Engineer: The target is a thioesterase domain-containing protein from Lactobacillaceae, possibly just one domain of it: MHGGINAVLAETAASIGANLNITEPDEVAVGVDVLTHHLNTVKDGVLIAEALPIKIGYSIQVWQVMTHPEDSAISNSMSTVTLKKTKLN

The starting binder is a nanobody, numbered sequentially rather than by an antibody scheme: EVQLVESGGGLVQPGGSLTLSCAASGFTISDYNTAWYRQAPGKKRELVAYIIDGIILIYMKSVKGRFTISRDNAKNSVYLQMNSLRAEDTAVYYCAAVERGSTTWYWGQGTLVTVSS

Co-folded model of the target and the binder:
């Protein structure tokens, strides 16, 4: 399993979750920081990402994302993702 | 002709478990992102769990560790396993789906879950 996939999956999951909380049609949540801890090596297979909001502020959201193999409840990574609400051009 | 039909709601005691089912017809569930929402009396409808591309699961903080969303493509169905139920989980639960790239959401009629001692 490639360690970079954990961080990419975490940022993707958090970005989707954060944008569910944006009500302004001309604004989006954009990731500004990703911190990933790689906890366990996994073999080939599908990773599941589970995203949980930690803080949903007006301009800043913080999300925690845990990844695990499809066939295990034991997390192989844990990430904190910070996103900022920003205007679309 | 997209149709979503929820089932499995009912009365359950605190600490109990319940499995909600949502059968889809008129489309292939794997082409859609799917979610469970709930609405308690006097409150706004809120996201409970969302499954995207089969691999990204997003939960409300209040249900994480207790509820699990899943999808069965062979049965064209979405499920919500609810464990360790609390009185505050009492609500009408709605299955919802959206095709990728679309802003049109399809909703079921809802199924009532009552958690009461």
């Amino acid at each position: 399993m490639h360690g970079g996939i954990n961080a990419v999956l975490a940022e993707t999951a958090a970005s989707i979750g954060a944008n569910l909380n944006i009500t302004e049609p001309d604004e989006v949540a954009v990731g500004v920081d990703v911190l990933t801890h790689h906890l366990n090596t996994v073999k080939d297979g599908v990773l599941i990402a589970e995203a949980l909001p930690i803080k949903i502020g007006y301009s800043i959201q913080v999300w925690q994302v845990m990844t695990h193999p499809e066939d295990s409840a034991i997390s192989n990574s844990m990430s904190t993702v910070t996103l900022k609400k920003t205007k679309l051009n | 002709e997209v149709q979503l039909v929820e089932s499995g709601g009912g009365l359950v005691q605190p600490g109990g478990s319940l499995t909600l089912s949502c059968a889809a017809s008129g489309f292939t569930i794997s082409d859609y992102n799917t979610a469970w929402y709930r609405q308690a009396p006097g409150k706004k409808r809120e996201l409970v769990a969302y499954i995207i591309d089969g691999i990204i699961l997003i939960y409300m903080k209040s249900v994480k560790g207790r509820f699990t969303i899943s999808r069965d493509n062979a049965k064209n169905s979405v499920y919500l396993q609810m464990n360790s139920l609390r009185a505050e989980d009492t609500a009408v639960y709605y299955c919802a789906a959206v095709e990728r790239g679309s802003t049109t959401w399809y909703w079921g009629q809802g199924t009532l879950v009552t958690v009461s001692s």

Where does it sit?

Analyst: Its CDR2 pairs with a target strand through backbone hydrogen bonds to Ala49 and Ala51, and lays side chains against the target's helical residues Leu9, Ala13, Ile16, Gly17 and Leu20. Every structure and effect here is a computed prediction, with nothing measured in a lab.

Engineer: What happens with Tyr50→Phe, Gly54→Tyr and Ile58→Lys in the binder?

Analyst: Tyr50 rests on target Ile16 and Leu20, Gly54 grazes target Ile48, and Ile58 meets target Ile16, Gly17 and Trp63. Computed binding goes down, and no reliable pose emerges. Burying lysine's charge may be costly, but the swaps aren't separated.

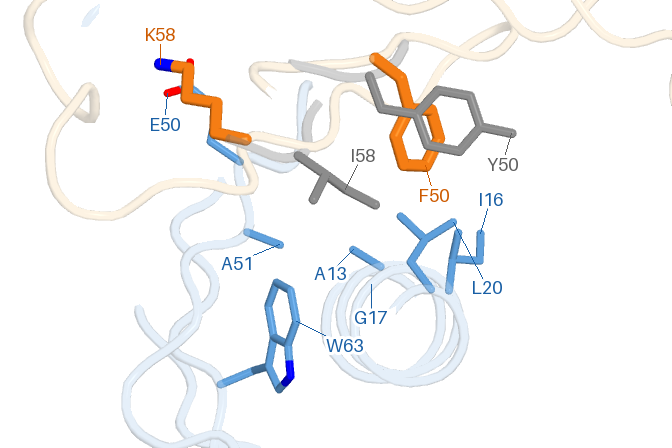
Ile58→Lys and Tyr50→Phe are overlaid on the earlier pose, with old side chains gray, new ones orange, and target residues including Ile16, Leu20 and Trp63 blue. Only one of the repeated predictions is pictured each time, with dashes for its possible hydrogen bonds; the text follows the consensus of the predictions, so the two can differ.

Engineer: And Ile55→Gly with Trp105→Tyr?

Analyst: Ile55 touches target Val46 and Ile48 and bonds to the Ala49 backbone, while Trp105 in CDR3 has no steady contact. Computed binding drops, leaving the placement uncertain. Glycine may remove packing and loosen the strand, though either swap could contribute.

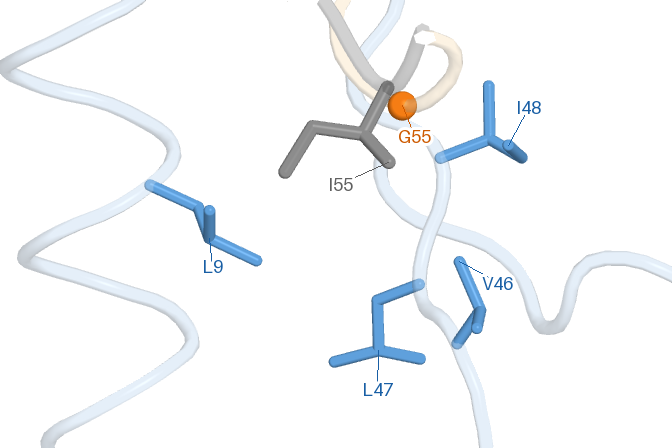
Ile55→Gly is shown near target Val46 and Ile48.

Engineer: What about Leu57→Asp?

Analyst: Leu57 lies against target Ile48 and Glu50, its backbone paired with Ala49 and Ala51. The swap lowers computed binding. No dependable pose results, plausibly because aspartate loses hydrophobic contact and repels target Glu50.

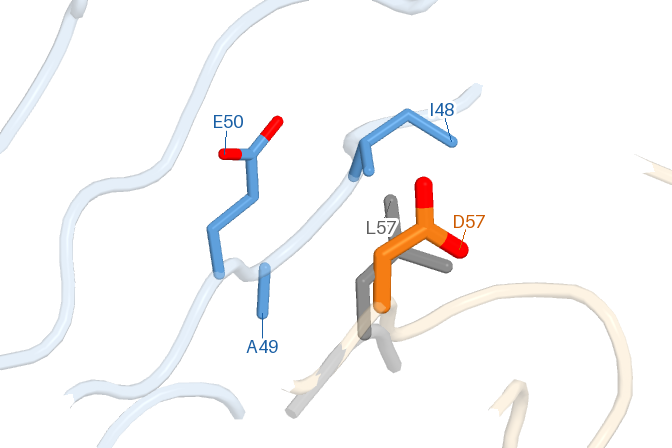
Leu57→Asp is overlaid on the earlier pose beside target Ile48, Ala49 and Glu50.

Engineer: How does Gly54→Asp fare?

Analyst: Gly54 only brushes target Ile48. Computed binding goes up, making this the running best. Aspartate has the same marginal contact, so the contacts don't explain the gain.

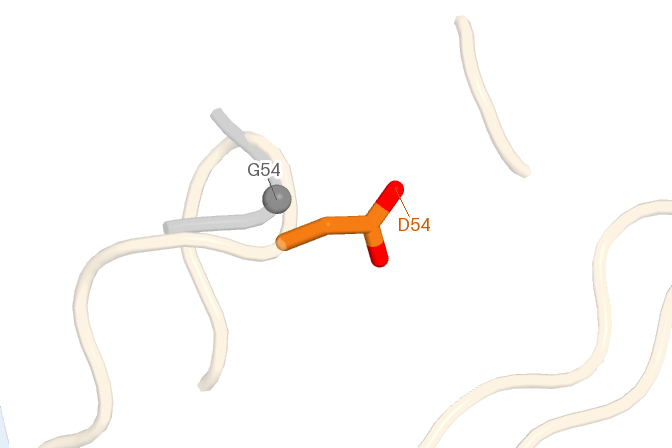
Gly54→Asp is shown with no target residue close enough to draw.

Engineer: On that background, what about Ile52→Val, Glu99→Arg and Arg100→Pro?

Analyst: Ile52 touches target Ile16, and the two CDR3 residues have no consistent contact. Computed binding rises sharply, and all three swaps join the running best. Val52 still meets Ile16, and binder Trp105 now reaches target Leu20. A reshaped CDR3 might account for that, but no single swap can be credited.

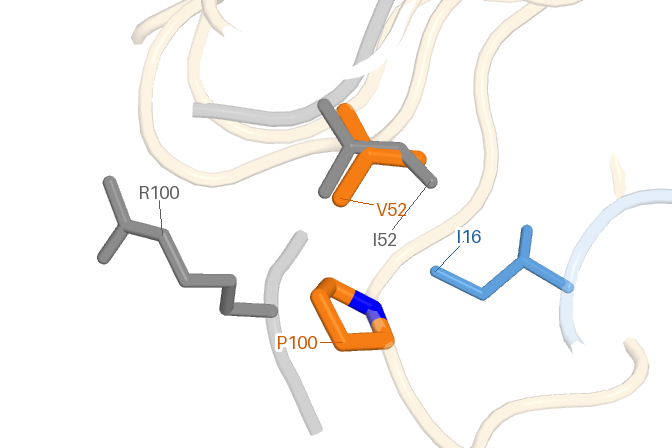
Ile52→Val and Arg100→Pro are shown with target Ile16.

Engineer: What does Ile56→Trp do?

Analyst: In the running best, Ile56 sits against target Leu9, Ala13 and Ile16. Computed binding goes down. Tryptophan meets target Val8, Leu9 and Thr12 in a shifted pose. Binder Tyr37 and Leu47 take over contacts with target Leu20 and Ile16 from Tyr50 and Val52. The double ring is probably too bulky for the original fit.

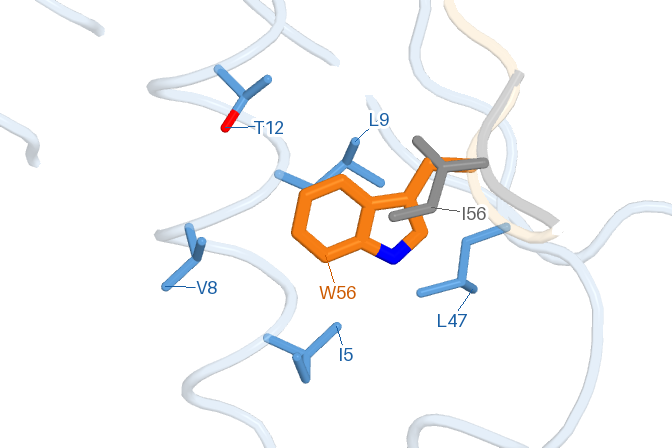
Ile56→Trp appears near target Val8, Leu9 and Thr12, with the old binder overlaid on the new pose.

Engineer: And Tyr59→Met?

Analyst: Tyr59 makes a backbone hydrogen bond with target Ala51. Computed binding falls. The bond survives, so the contacts offer no clear cause.

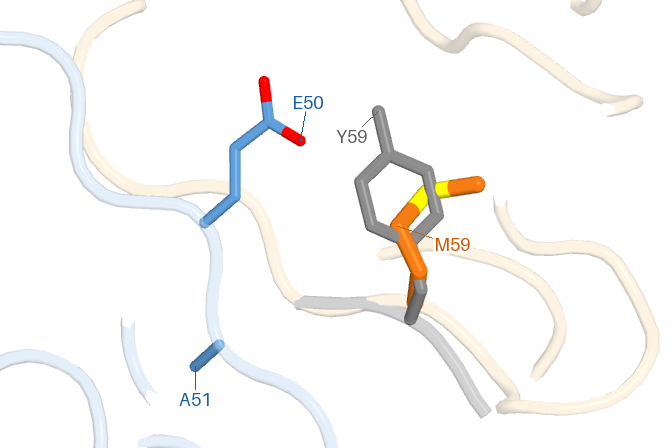
Tyr59→Met is shown beside target Glu50 and Ala51.

Engineer: What comes of Tyr50→Arg with Ile56→Leu?

Analyst: Tyr50 covers target Ile16 and Leu20, and Ile56 meets target Leu9, Ala13 and Ile16. Computed binding drops steeply, with no trustworthy pose. Charge on that nonpolar patch is a likely problem, though leucine's different shape could also matter.

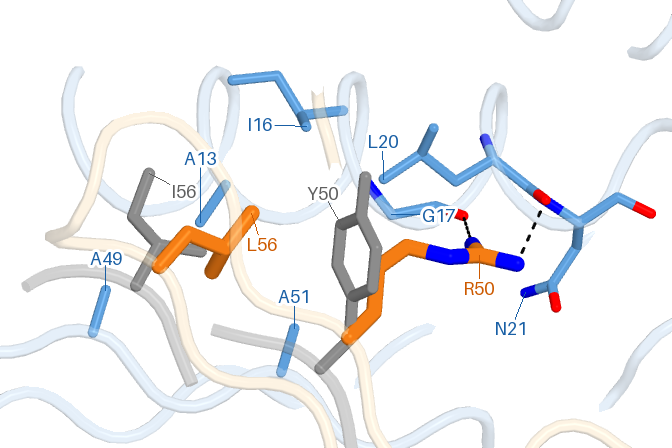
Ile56→Leu and Tyr50→Arg are shown with target Ala13, Ile16 and Leu20.

Engineer: How about Ile55→Phe, Ile58→Val and Tyr59→Phe?

Analyst: Ile55 touches target Ile48, and Ile58 meets target Ile16, Gly17 and Trp63. Ile55 and Tyr59 also pair with the target's backbone. Computed binding goes far down. The pairing holds and Phe59 touches target Glu50, but Phe55 loses Ile48 and Val58 loses Ile16. This suggests that side chains need the proper shape as well as hydrophobicity.

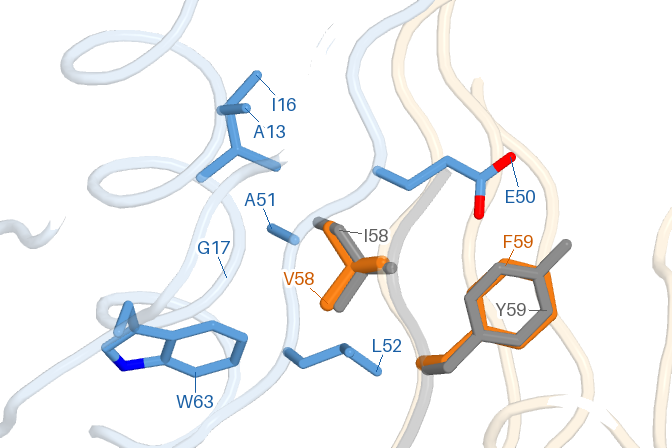
Ile58→Val and Tyr59→Phe are shown among target Ile16, Glu50 and Trp63.

Engineer: What about Ile58→Asn alone?

Analyst: Ile58 nestles among target Ile16, Gly17 and Trp63. There is a large fall in computed binding, and the variant can't be placed reliably. A polar amide probably sheds water there without finding hydrogen-bond partners.

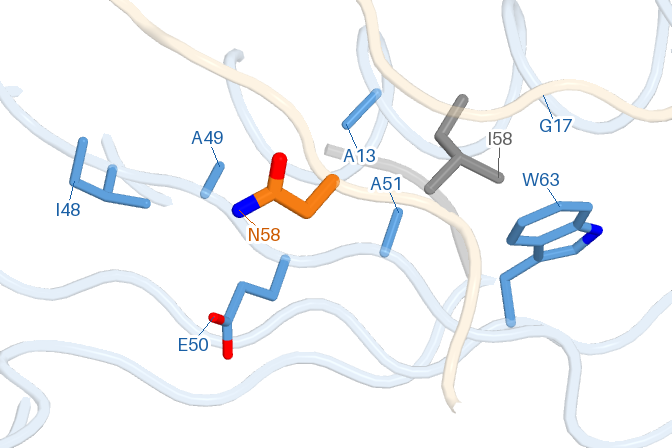
Ile58→Asn is shown near target Ala13, Gly17 and Trp63.

Engineer: And Ile55→Leu with Ile56→Ser?

Analyst: Ile55 contacts target Ile48 and the Ala49 backbone, while Ile56 spans target Leu9, Ala13 and Ile16. Computed binding goes down sharply. The pose moves, Leu55 bonds to the backbone of target Leu47 instead, and Ser56 keeps only Leu9. Losing nonpolar bulk at 56 may let the strand slip, though neither swap is isolated.

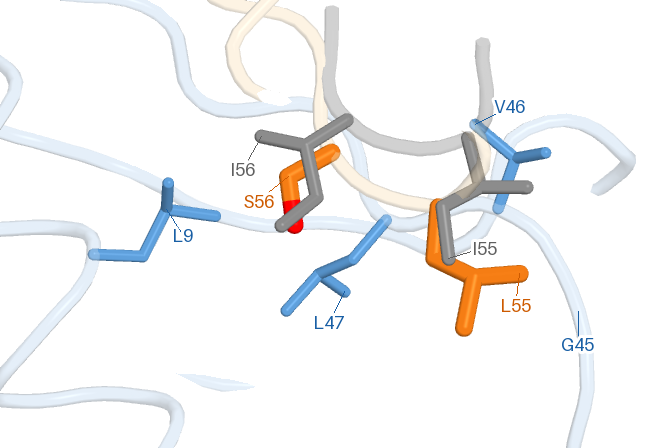
Ile56→Ser and Ile55→Leu appear near target Leu9, Val46 and Leu47, with the old binder overlaid on the new pose.

Engineer: What does Ile58→Thr give?

Analyst: It replaces the side chain touching target Ile16, Gry17 and Trp63. Computed binding falls a long way. The binder shifts, with Thr58 touching target Leu52 and bonding to the Ala51 backbone, and Asp54 replacing Ile55 as the partner of target Ala49. Threonine branches like isoleucine but is smaller and polar, so branching alone seems insufficient.

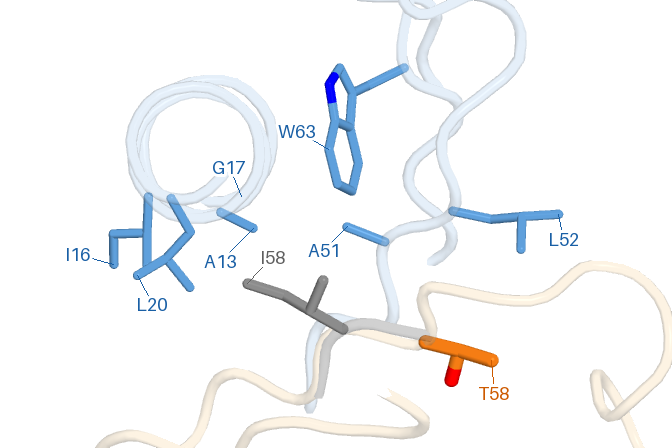
Ile58→Thr is shown with target Ile16, Ala51, Leu52 and Trp63.

Engineer: How do Ile56→Tyr and Ile58→Tyr fare together?

Analyst: Both isoleucines touch target Ile16, with Ile56 also on Leu9 and Ala13, and Ile58 on Gly17 and Trp63. Computed binding drops heavily, and no convincing pose remains. The rings may crowd the space or bury their hydroxyls, and either could be responsible.

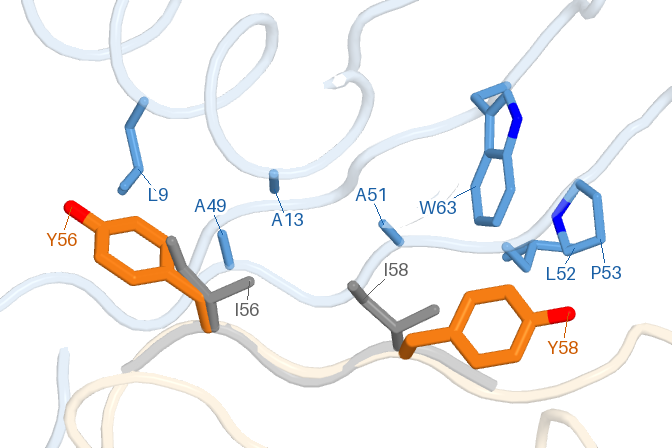
Ile56→Tyr and Ile58→Tyr are overlaid on the earlier pose near target Leu9, Ala13 and Trp63.

Engineer: And Tyr59→Asn?

Analyst: Tyr59 pairs with the backbone of target Ala51. Computed binding goes down by a wide margin. That bond persists and binder Met60 gains contact with target Pro53, so the contacts leave the loss unexplained. Tyrosine may support the strand conformation better than methionine, and much better than asparagine.

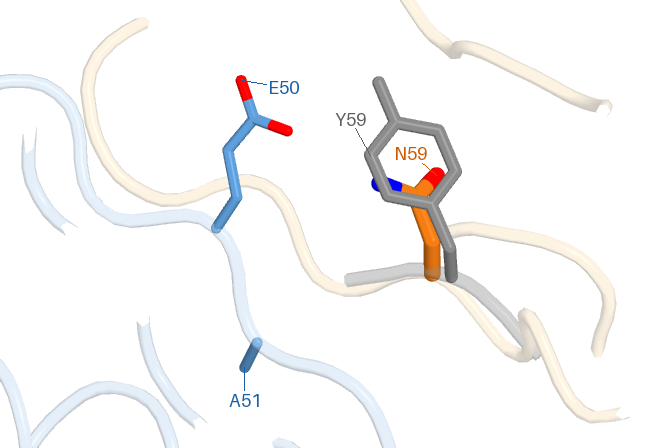
Tyr59→Asn is shown beside target Glu50 and Ala51.

Engineer: What about Ile55→Phe, Leu57→Arg and Tyr59→Arg?

Analyst: All three old residues pair with the target strand, where Ile55 touches Ile48 and Leu57 touches Ile48 and Glu50. The variant sends computed binding far down. The backbone bonds remain, Phe55 trades target Ile48 for Val46, Arg57 keeps leucine's partners, and Arg59 forms a salt bridge with target Glu50. An exposed charge pair may not repay a poorer hydrophobic fit, but the cause is unresolved.

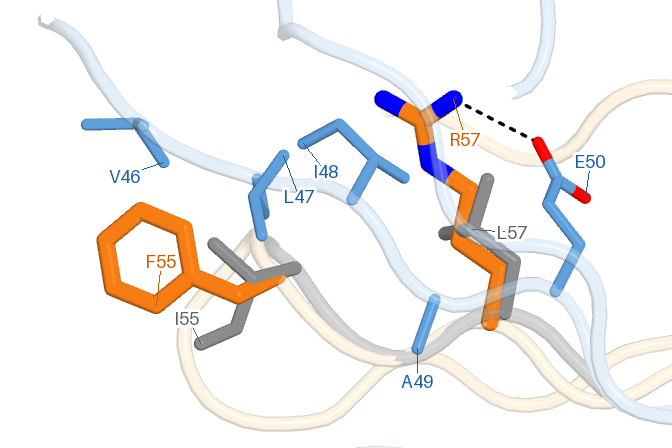
Leu57→Arg and Ile55→Phe are shown along target Val46, Ile48 and Glu50.

Engineer: What happens with Tyr50→Lys?

Analyst: Tyr50 lies over target Ile16 and Leu20. Computed binding declines steeply. Lysine only skims Leu20, and binder Trp105 loses that residue, although Ile58 picks it up. A flexible, charged chain probably covers this patch less well than a broad ring.

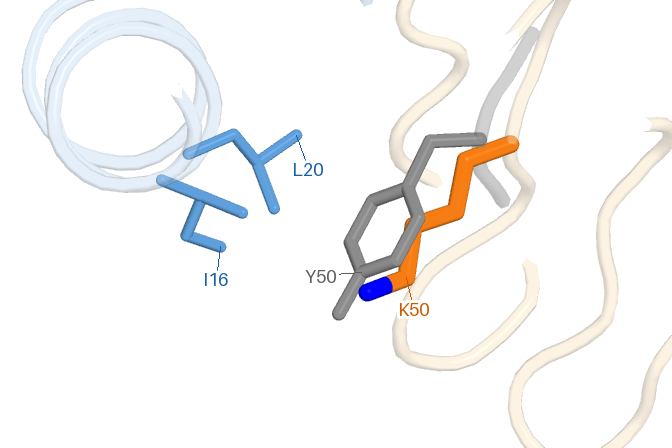
Tyr50→Lys is shown with target Ile16 and Leu20.

Engineer: And Val52→Ser with Ile56→Phe?

Analyst: Val52 touches target Ile16, and Ile56 meets target Leu9, Ala13 and Ile16. Computed binding goes up, so this becomes the running best. Ser52 hardly reaches Ile16, while Phe56 keeps isoleucine's partners and adds target Thr12 and Ala49. The ring plausibly fills the space without tryptophan's excess bulk, though its effect isn't separated from serine's.

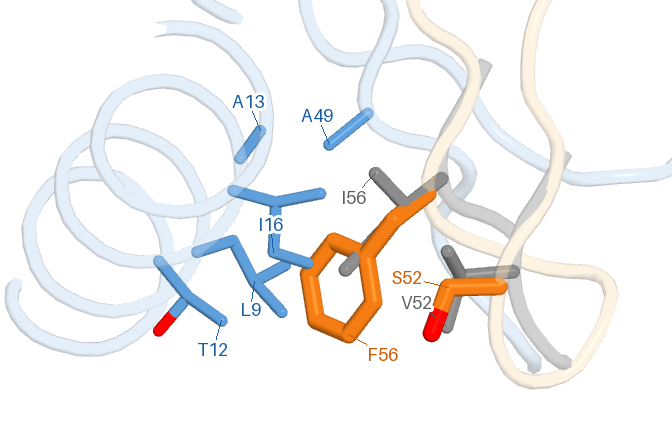
Ile56→Phe and Val52→Ser are shown with target Leu9, Thr12, Ala13, Ile16 and Ala49.

Engineer: Which design is best overall?

Analyst: That one, carrying Ile52→Ser, Gly54→Asp, Ile56→Phe, Glu99→Arg and Arg100→Pro relative to the start. Its computed binding is far higher than the starting design's, and its interface is confidently predicted.

Its sequence is: EVQLVESGGGLVQPGGSLTLSCAASGFTISDYNTAWYRQAPGKKRELVAYISDDIFLIYMKSVKGRFTISRDNAKNSVYLQMNSLRAEDTAVYYCAAVRPGSTTWYWGQGTLVTVSS

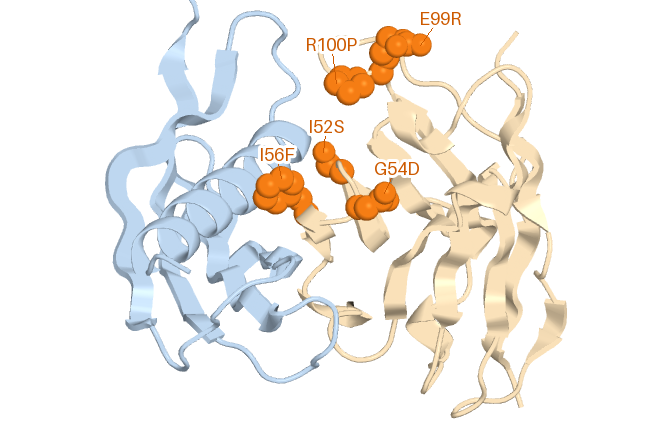
The whole final complex shows the target in pale blue and the binder in pale orange, with side chains that differ from the start as orange spheres.

Engineer: So what does this target want from a binder?

Analyst: The predictions favor a CDR2 strand whose backbone at 55, 57 and 59 pairs with target Ala49 and Ala51. Ile55 and Leu57 supply nonpolar cover for target Ile48, and tyrosine is preferred at 59. Nearby, framework Lys61 and Lys64 touch target Leu52, with Lys64 forming a salt bridge to target Glu50, though neither is varied.

Toward the helix, they favor closely fitted hydrophobic groups: Tyr50 over target Ile16 and Leu20, Ile58 beside target Gly17 and Trp63, and Trp105 on target Leu20. Position 56 suits isoleucine or, alongside Ser52, phenylalanine. The favored new charges, Asp54 and Arg99, lie outside this packed core, and only Asp54 is tested alone.

They disfavor charge at 50 or 57, small polar residues at 58, tryptophan at 56, and methionine or asparagine at 59. Even with the backbone bonds intact, computed binding depends on the side chains around them.